# Redesigning a minibinder for an integrase zinc-binding domain-containing protein

The binder covered a mostly helical surface of an integrase zinc-binding domain-containing protein from Protostomia: a proline and two tyrosines, bordered by polar and largely basic side chains. All structures and binding changes described here were computed, not measured.

Target sequence: MEKSMEDSFREELLVKREADKHDKSVLLTKTEYCSLLEELKGAGSAKSETPRQYYILGRYEILQCGDVEKLIRKRNTNDDEPIYFTHIDDMFDIVKRGHISTGHGGRDRMKQFFKKYANVTRDAVELYKSLCVEC

Starting binder, 90 residues: MSERERERLRRVIRVVFRYMDEEEFERLMELLRSGDRSELMEYLEKLWDSNEDFREEMRELFKGMDREEVLRRLVEYLIELYKLDREEEQ

Structure prediction before any mutation:
């Protein structure tokens, strides 16, 4: 059985995540992403906030996009442009879109595309490029 | 503590936490647990000295206060947060 490019990408990201505490805090699993969303909803309704709740409310925000809830970096005002968090299950598609949208562009064009994401790392982009046969 | 004071504490503490990753947050919690004010101050001094965005937000929240006064107030807010959390566990 041959692994798809996406499966290889996900496996390598999971390896990186487990190898480094910093990567573990940045590279969210889908389960962790969804748990943060639920934690934020609970924290927003609490009468008394724990230090953990203060932490997540200062760092994250829920953005309602139609019927979908998205995790973004906490903004100072609602007029600030959102900076989105993603998770490992979606990261392949996001990096692929950035790669295609810039016409397999250089590092600067791809970097600009990924500015709207808090946790799409250079290492994830380089990993995608290393697996991409057209590069 | 009044509701207005609690709301002020929430605003200040949320800004402090915005500039920490989870590892830094856990370290701060350890310092609060130990009760060592000097280590708390040193930790906050490093954050202030290393992060311009943090300084700008703190200056807006504490208009008219210098660095030392702001940091002393932050230590007091963090300790108050920790005390409130412990009181609820009882």
């Amino acid at each position: 059985m041959e692994k798809s490019m996406e499966d290889s990408f996900r496996e390598e990201l999971l390896v990186k995540r487990e190898a480094d505490k910093h990567d573990k805090s940045v590279l969210l699993t889908k389960t962790e992403y969804c748990s943060l969303l639920e934690e934020l909803k609970g924290a927003g309704s609490a009468k008394s906030e724990t230090p953990r709740q203060y932490y997540i409310l200062g760092r994250y925000e829920i953005l309602q996009c139609g019927d979908v809830e998205k995790l973004i970096r906490k903004r100072n005002t609602n007029d600030d442009e959102p900076i989105y968090f993603t998770h490992i299950d979606d990261m392949f598609d996001i990096v692929k879109r950035g790669h295609i949208s810039t016409g397999h562009g250089g590092r600067d064009r791809m970097k600009q595309f990924f500015k709207k994401y808090a946790n799409v790392t250079r290492d994830a982009v380089e990993l995608y490029k290393s697996l991409c046969v057209e590069c | 503590m009044s509701e207005r004071e609690r709301e002020r504490l929430r605003r200040v503490i949320r800004v402090v936490f915005r500039y920490m990753d989870e590892e830094e947050f856990e370290r701060l919690m350890e310092l609060l647990r130990s009760g060592d004010r000097s280590e708390l101050m040193e930790y906050l001094e490093k954050l202030w000295d290393s992060n311009e965005d943090f300084r700008e937000e703190m200056r807006e929240l504490f208009k008219g206060m210098d660095r030392e006064e702001v940091l002393r107030r932050l230590v007091e807010y963090l300790i108050e947060l920790y005390k409130l959390d412990r009181e609820e566990e009882q």

At the start, binder I13, F17, F25, M29 and L81 covered the patch formed by target P51, Y54 and Y55. Around it, binder R10 and R14 formed salt bridges with target E49, and binder E22 formed one with target R52.

## 1. L9R and D85Y

In the L9R/D85Y variant, predicted recognition of the target was about equal to that of the starting design. In helix 1, L9 had only grazed target Y54, and arginine found no lasting partner. In helix 5, Y85 kept the packing on target P51 and added T50, to no evident benefit. Neither replacement was kept.

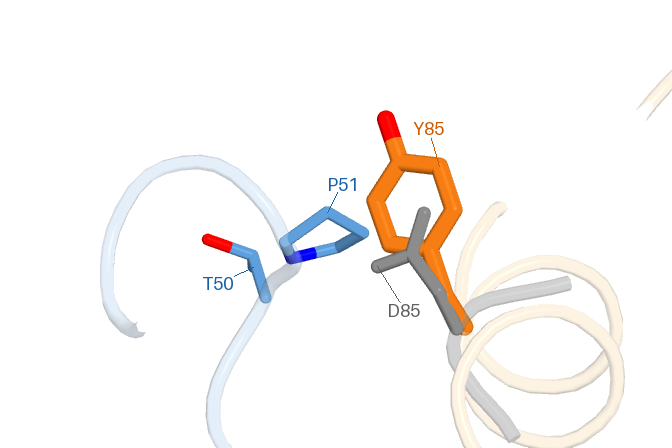
D85Y beside target T50 and P51, with the old side chain gray, the new one orange and target residues blue. Throughout, dashed lines are the polar contacts of just the one model drawn; only those that persist from model to model count as bonds in the text.

## 2. E57N and E88R

The E57N/E88R variant was predicted to engage the target more strongly than the running best did. In helix 4, N57 turned a marginal contact with target N76 into a hydrogen bond. In helix 5, R88 lay against target S48, to which glutamate had hydrogen-bonded. Either replacement could have supplied the gain, and both were carried forward.

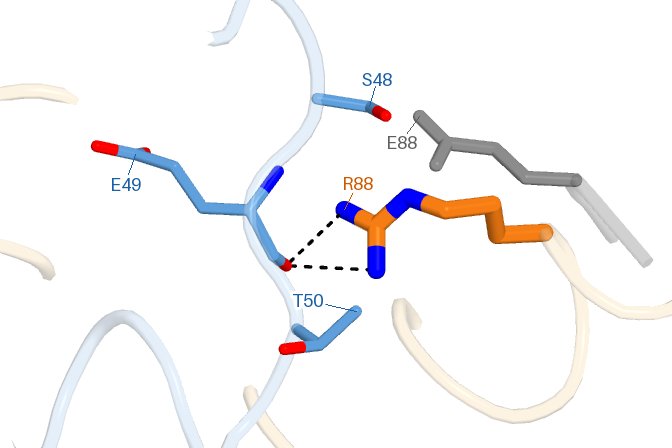
E88R with target S48, E49 and T50.

## 3. E22D

In silico, E22D was expected to lower affinity sharply. E22, in helix 2, had formed a salt bridge with target R52 and a backbone hydrogen bond to target Y55, whereas the variant could not be placed reliably. Aspartate keeps the charge but is one methylene shorter, suggesting that reach mattered. E22 stayed.

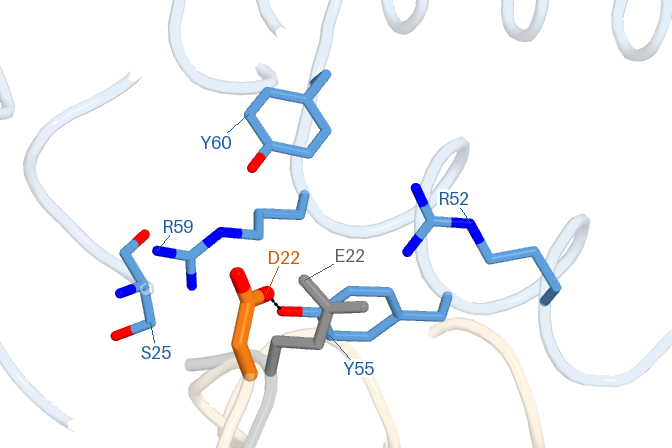
E22D with target S25, R52, Y55, R59 and Y60.

## 4. R88Y

In the R88Y variant, modelled recognition roughly matched that of the running best. Tyrosine gave up arginine's packing on target S48 and settled on nothing else. Other contacts rearranged, with binder R18 reaching target R73 and K74 and binder R14 leaving target L57. Arginine appeared dispensable here, but was retained.

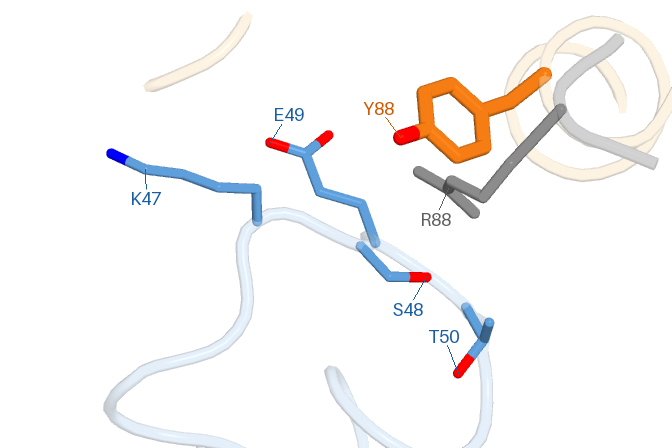
R88Y with target K47, S48, E49 and T50.

## 5. F25Y

The F25Y variant was predicted to engage the target less strongly than the running best did. F25, in helix 2, had rested on target P51, R52 and Y55. Tyrosine still touched P51 and Y55, but exchanged the R52 packing for a hydrogen bond to that residue's backbone. The bond may not have repaid the cost of stripping water from the hydroxyl. F25 stayed.

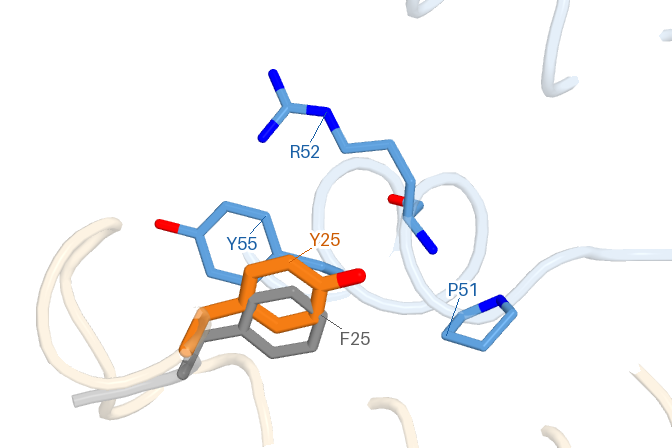
F25Y with target P51, R52 and Y55.

## 6. R10K and F25V

R10K with F25V lowered the computed affinity. In helix 1, K10 still lay against target E49 and Y54 but lacked arginine's salt bridge to E49. The small V25 reached only target Y55, and the backbone hydrogen bonds from binder M20 and E22 to that tyrosine disappeared. Either replacement could have been responsible, and both were dropped.

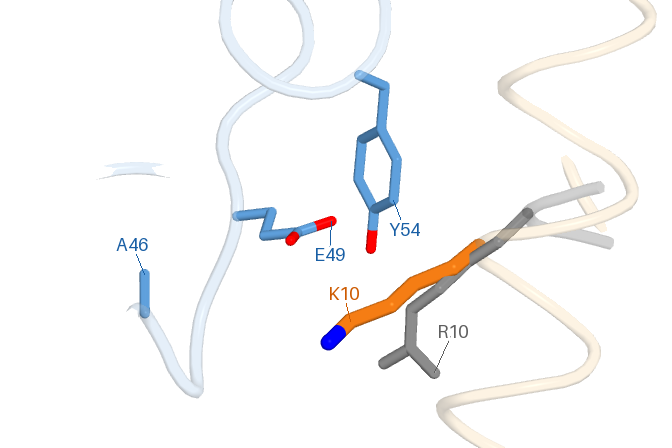
R10K with target A46, E49 and Y54.

## 7. R18Q

In the R18Q variant, predicted recognition was far poorer than in the running best. R18, in helix 1, had hydrogen-bonded to target N76 and the backbone of target G58. With glutamine, no convincing bound arrangement emerged, perhaps because spanning those partners needed arginine's length and multiple hydrogen-bond donors. R18 was retained.

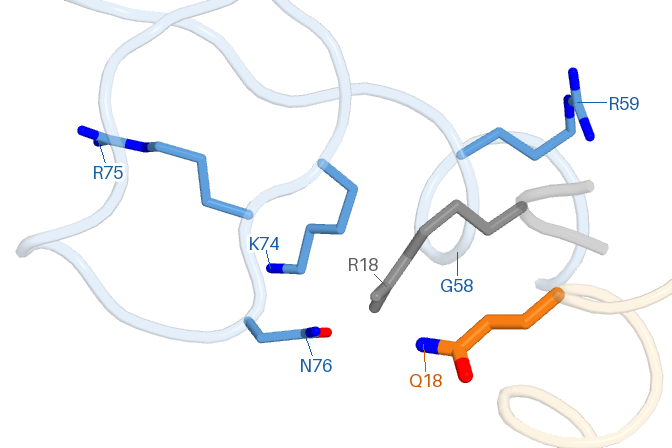
R18Q with target G58, R59, K74, R75 and N76.

## 8. E22K

The E22K variant was modelled as engaging the target far less strongly than the running best did. Lysine put a positive charge where glutamate had paired with target R52, and the binder's position became uncertain. Together with step 3, this suggested a need for both negative charge and sufficient length. The replacement was discarded.

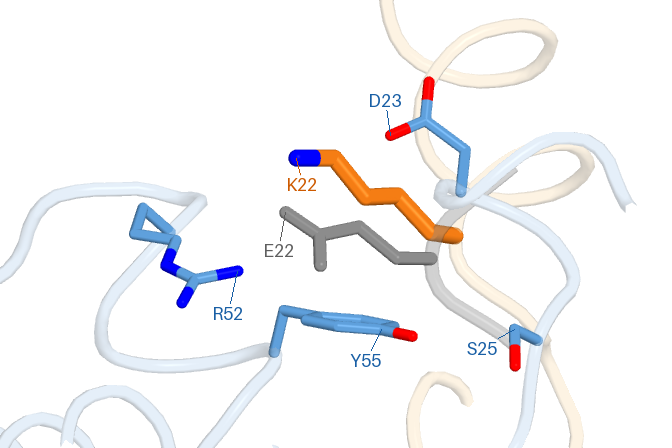
E22K with target D23, S25, R52 and Y55.

## 9. R18E and F25M

In silico, R18E with F25M was expected to reduce affinity greatly. The pair removed both the arginine bonded to target G58 and N76 and the ring covering target P51, R52 and Y55, leaving no dependable model of the complex. Step 7 suggested that losing R18 could suffice, so methionine's effect remained unknown. Neither was kept.

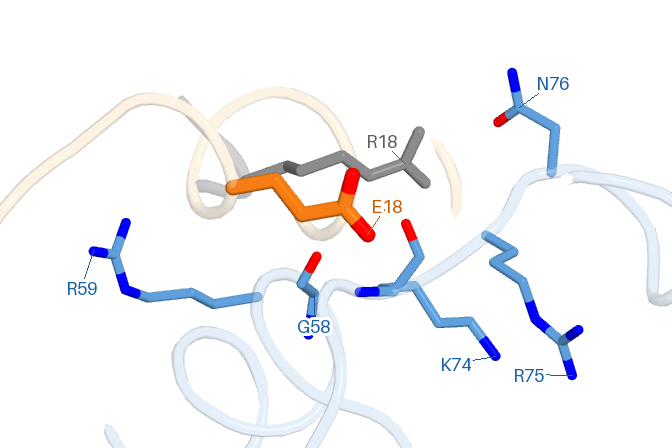
R18E, with the variant laid onto the earlier design's pose, beside target G58, R59, K74, R75 and N76.

## 10. L9V and E23K

In the L9V/E23K variant, computed recognition fell far below that of the running best. L9 had only brushed target Y54, while E23, in helix 2, had formed a salt bridge with target K21. The variant had no well-defined placement. Repulsion between the two lysines was plausible, although valine's low helix propensity could also have contributed. Both replacements were dropped.

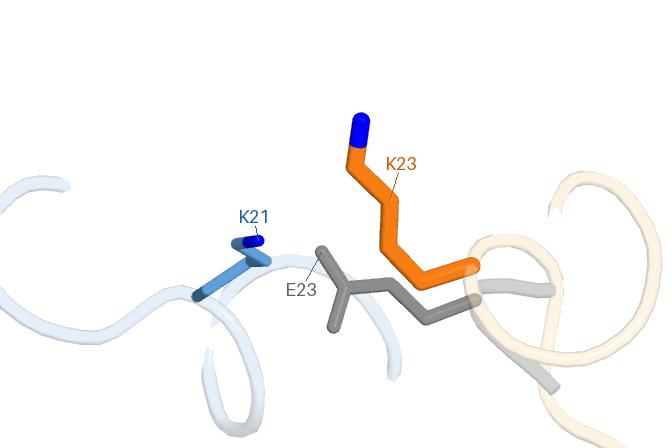
E23K with target K21.

## 11. M29W

The M29W variant was predicted to engage the target far more strongly than the running best did. Like methionine, this helix 2 tryptophan rested on target P51, and its broad indole probably covered the proline ring better. Elsewhere, binder R18 gained contacts with target R73 and K74, binder F25 left target R52, and binder R14 came near the like-charged target K74. W29 was carried forward.

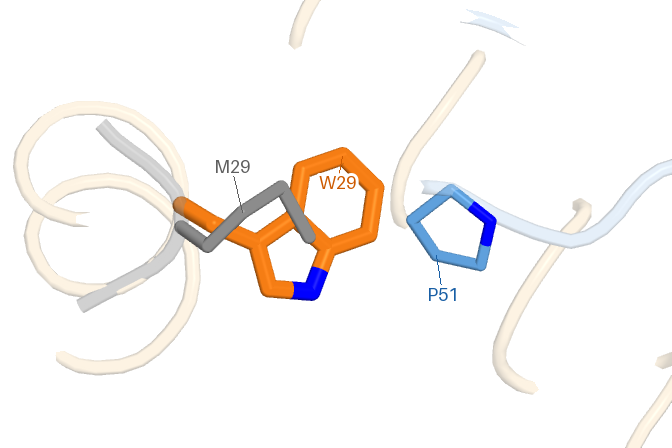
M29W with target P51.

## 12. F17M

F17M sharply lowered the expected affinity. F17, in helix 1, had lain against target Y54 and Y55. Methionine kept Y54 but traded Y55 for target G58 and a backbone hydrogen bond to target R59. The binder shifted, and its R10 lost the salt bridge to target E49. A flexible chain apparently could not seat the helix as the ring had, and F17 stayed.

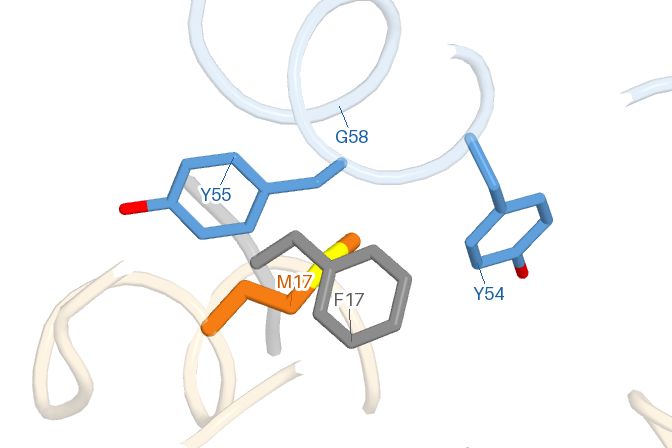
F17M with target Y54, Y55 and G58.

## 13. F25A

In the F25A variant, predicted recognition was much poorer than in the running best. A methyl group replaced the ring covering target P51 and Y55, and the binder could no longer be positioned with confidence. Alanine probably left a gap in the hydrophobic centre of the interface. F25 was retained.

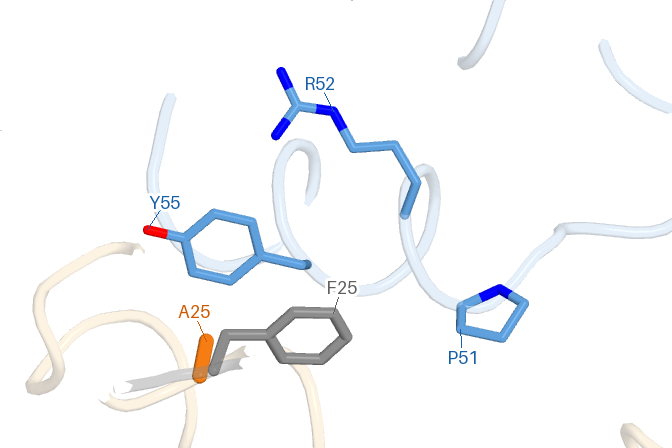
F25A, with the variant laid onto the earlier design's pose, beside target P51, R52 and Y55.

## 14. R14S and D21S

The R14S/D21S variant was predicted to engage the target more strongly than the running best did. In helix 1, S14 lost arginine's packing on target L57 but stayed against target G58 and hydrogen-bonded to its backbone. It also removed a positive charge near target K74.

In the following loop, S21 kept a backbone hydrogen bond to target Y55 but lost aspartate's bonds to target H22 and S25. Binder Y19 newly touched target R73. Relief of repulsion may have helped, but the replacements were not tested separately. Both were carried forward.

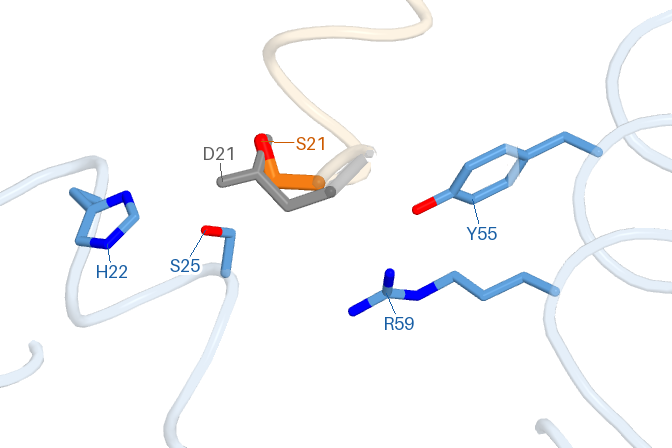
D21S with target H22, S25, Y55 and R59.

## 15. F25D and R88S

In silico, F25D with R88S was expected to weaken binding severely. F25 had covered target P51 and Y55, and R88 by now touched target S48 and T50 and bonded to the backbone of target E49. The variant yielded no trustworthy complex. Given the earlier losses at position 25, a carboxylate on the hydrophobic patch seemed the likelier cause. Neither replacement was kept.

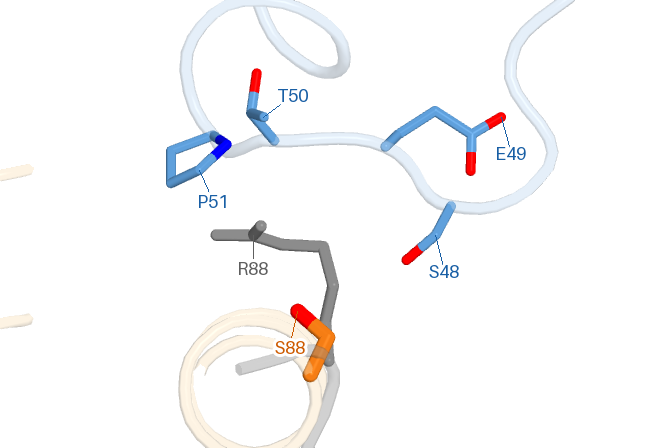
R88S, with the variant laid onto the earlier design's pose, beside target S48, E49, T50 and P51.

## 16. R10P and R88F

In the R10P/R88F variant, modelled recognition was far poorer than in the running best. Both arginines had engaged target E49, and neither new residue held a stable contact. Binder I13 also left target Y54, and binder D85 left target P51. Proline may have distorted helix 1, though its effect was not isolated. The pair was discarded.

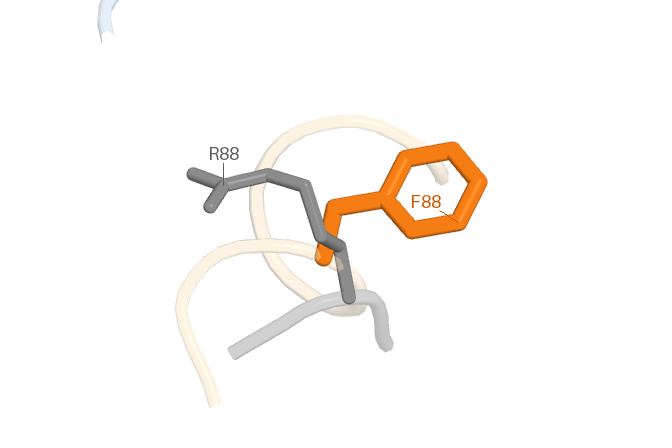
R88F, with the old binder laid onto the new pose and no target residue close enough to be drawn.

## 17. F17L

The F17L variant was predicted to engage the target less strongly than the running best did. Leucine kept target Y55 but left Y54 for G58 and R59. The binder shifted, separating its I13 from target Y54 and breaking the salt bridge from its R10 to target E49. As with methionine, hydrophobicity alone seemed insufficient to hold both tyrosines. F17 stayed.

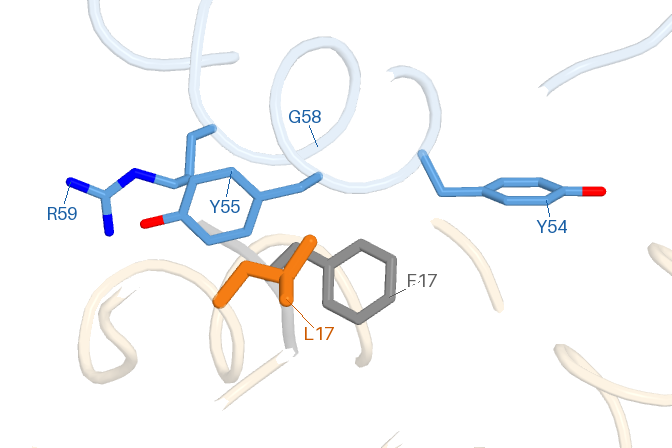
F17L with target Y54, Y55, G58 and R59.

## 18. E23D

E23D raised the computed affinity. In the running best, E23 merely rested against target K21. Aspartate kept that contact and added packing and hydrogen bonds with target H22 and S25, while binder S21 gained a hydrogen bond to target H22. The shorter chain probably placed its carboxylate better for this polar edge. D23 was kept.

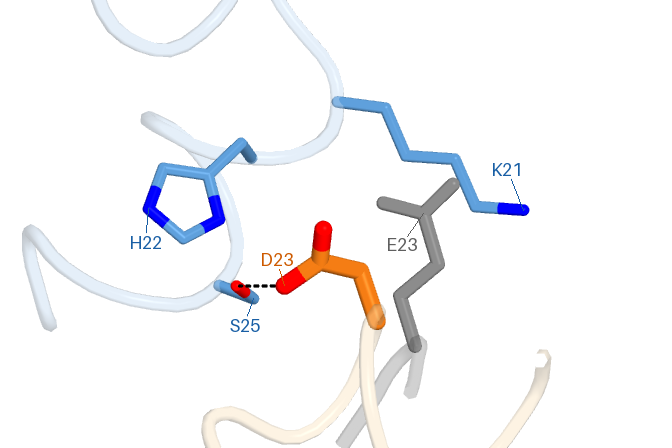
E23D with target K21, H22 and S25.

## The resulting design

The best design overall came from step 18 and carried R14S, D21S, E23D, M29W, E57N and E88R. Its predicted binding was far better than that of the starting design, and its interface was modelled with confidence.

Final binder: MSERERERLRRVISVVFRYMSEDEFERLWELLRSGDRSELMEYLEKLWDSNEDFRENMRELFKGMDREEVLRRLVEYLIELYKLDREREQ

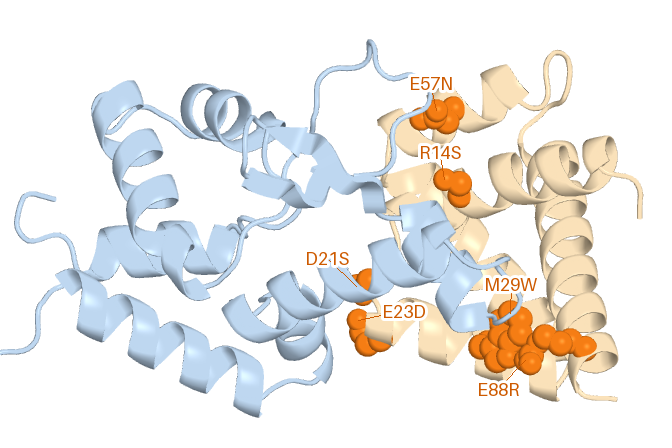
The whole final complex, with the target pale blue, the binder pale orange and side chains that differ from the start as orange spheres.

## What this target wants from a binder

The predictions favored aromatic cover of target P51, Y54 and Y55: phenylalanine at binder position 17 across both tyrosines, phenylalanine at 25 on P51 and Y55, and tryptophan at 29 on P51. They disfavored methionine or leucine at 17, and either truncating the side chain or adding a hydroxyl at 25.

Around that centre, they favored binder R18 for target R73, K74 and N76, binder E22 for target R52, and binder D23 for target K21, H22 and S25. Length appeared to matter alongside charge, since shortening glutamate to aspartate hurt greatly at 22 and helped at 23. Lysine at 22 and glutamine at 18 were strongly disfavored.

Binder S14 with S21, and N57 with R88, were favored only as pairs, and position 88 also tolerated tyrosine. Proline at binder position 10 and lysine at 23 looked worth avoiding, though each was tested only alongside another replacement.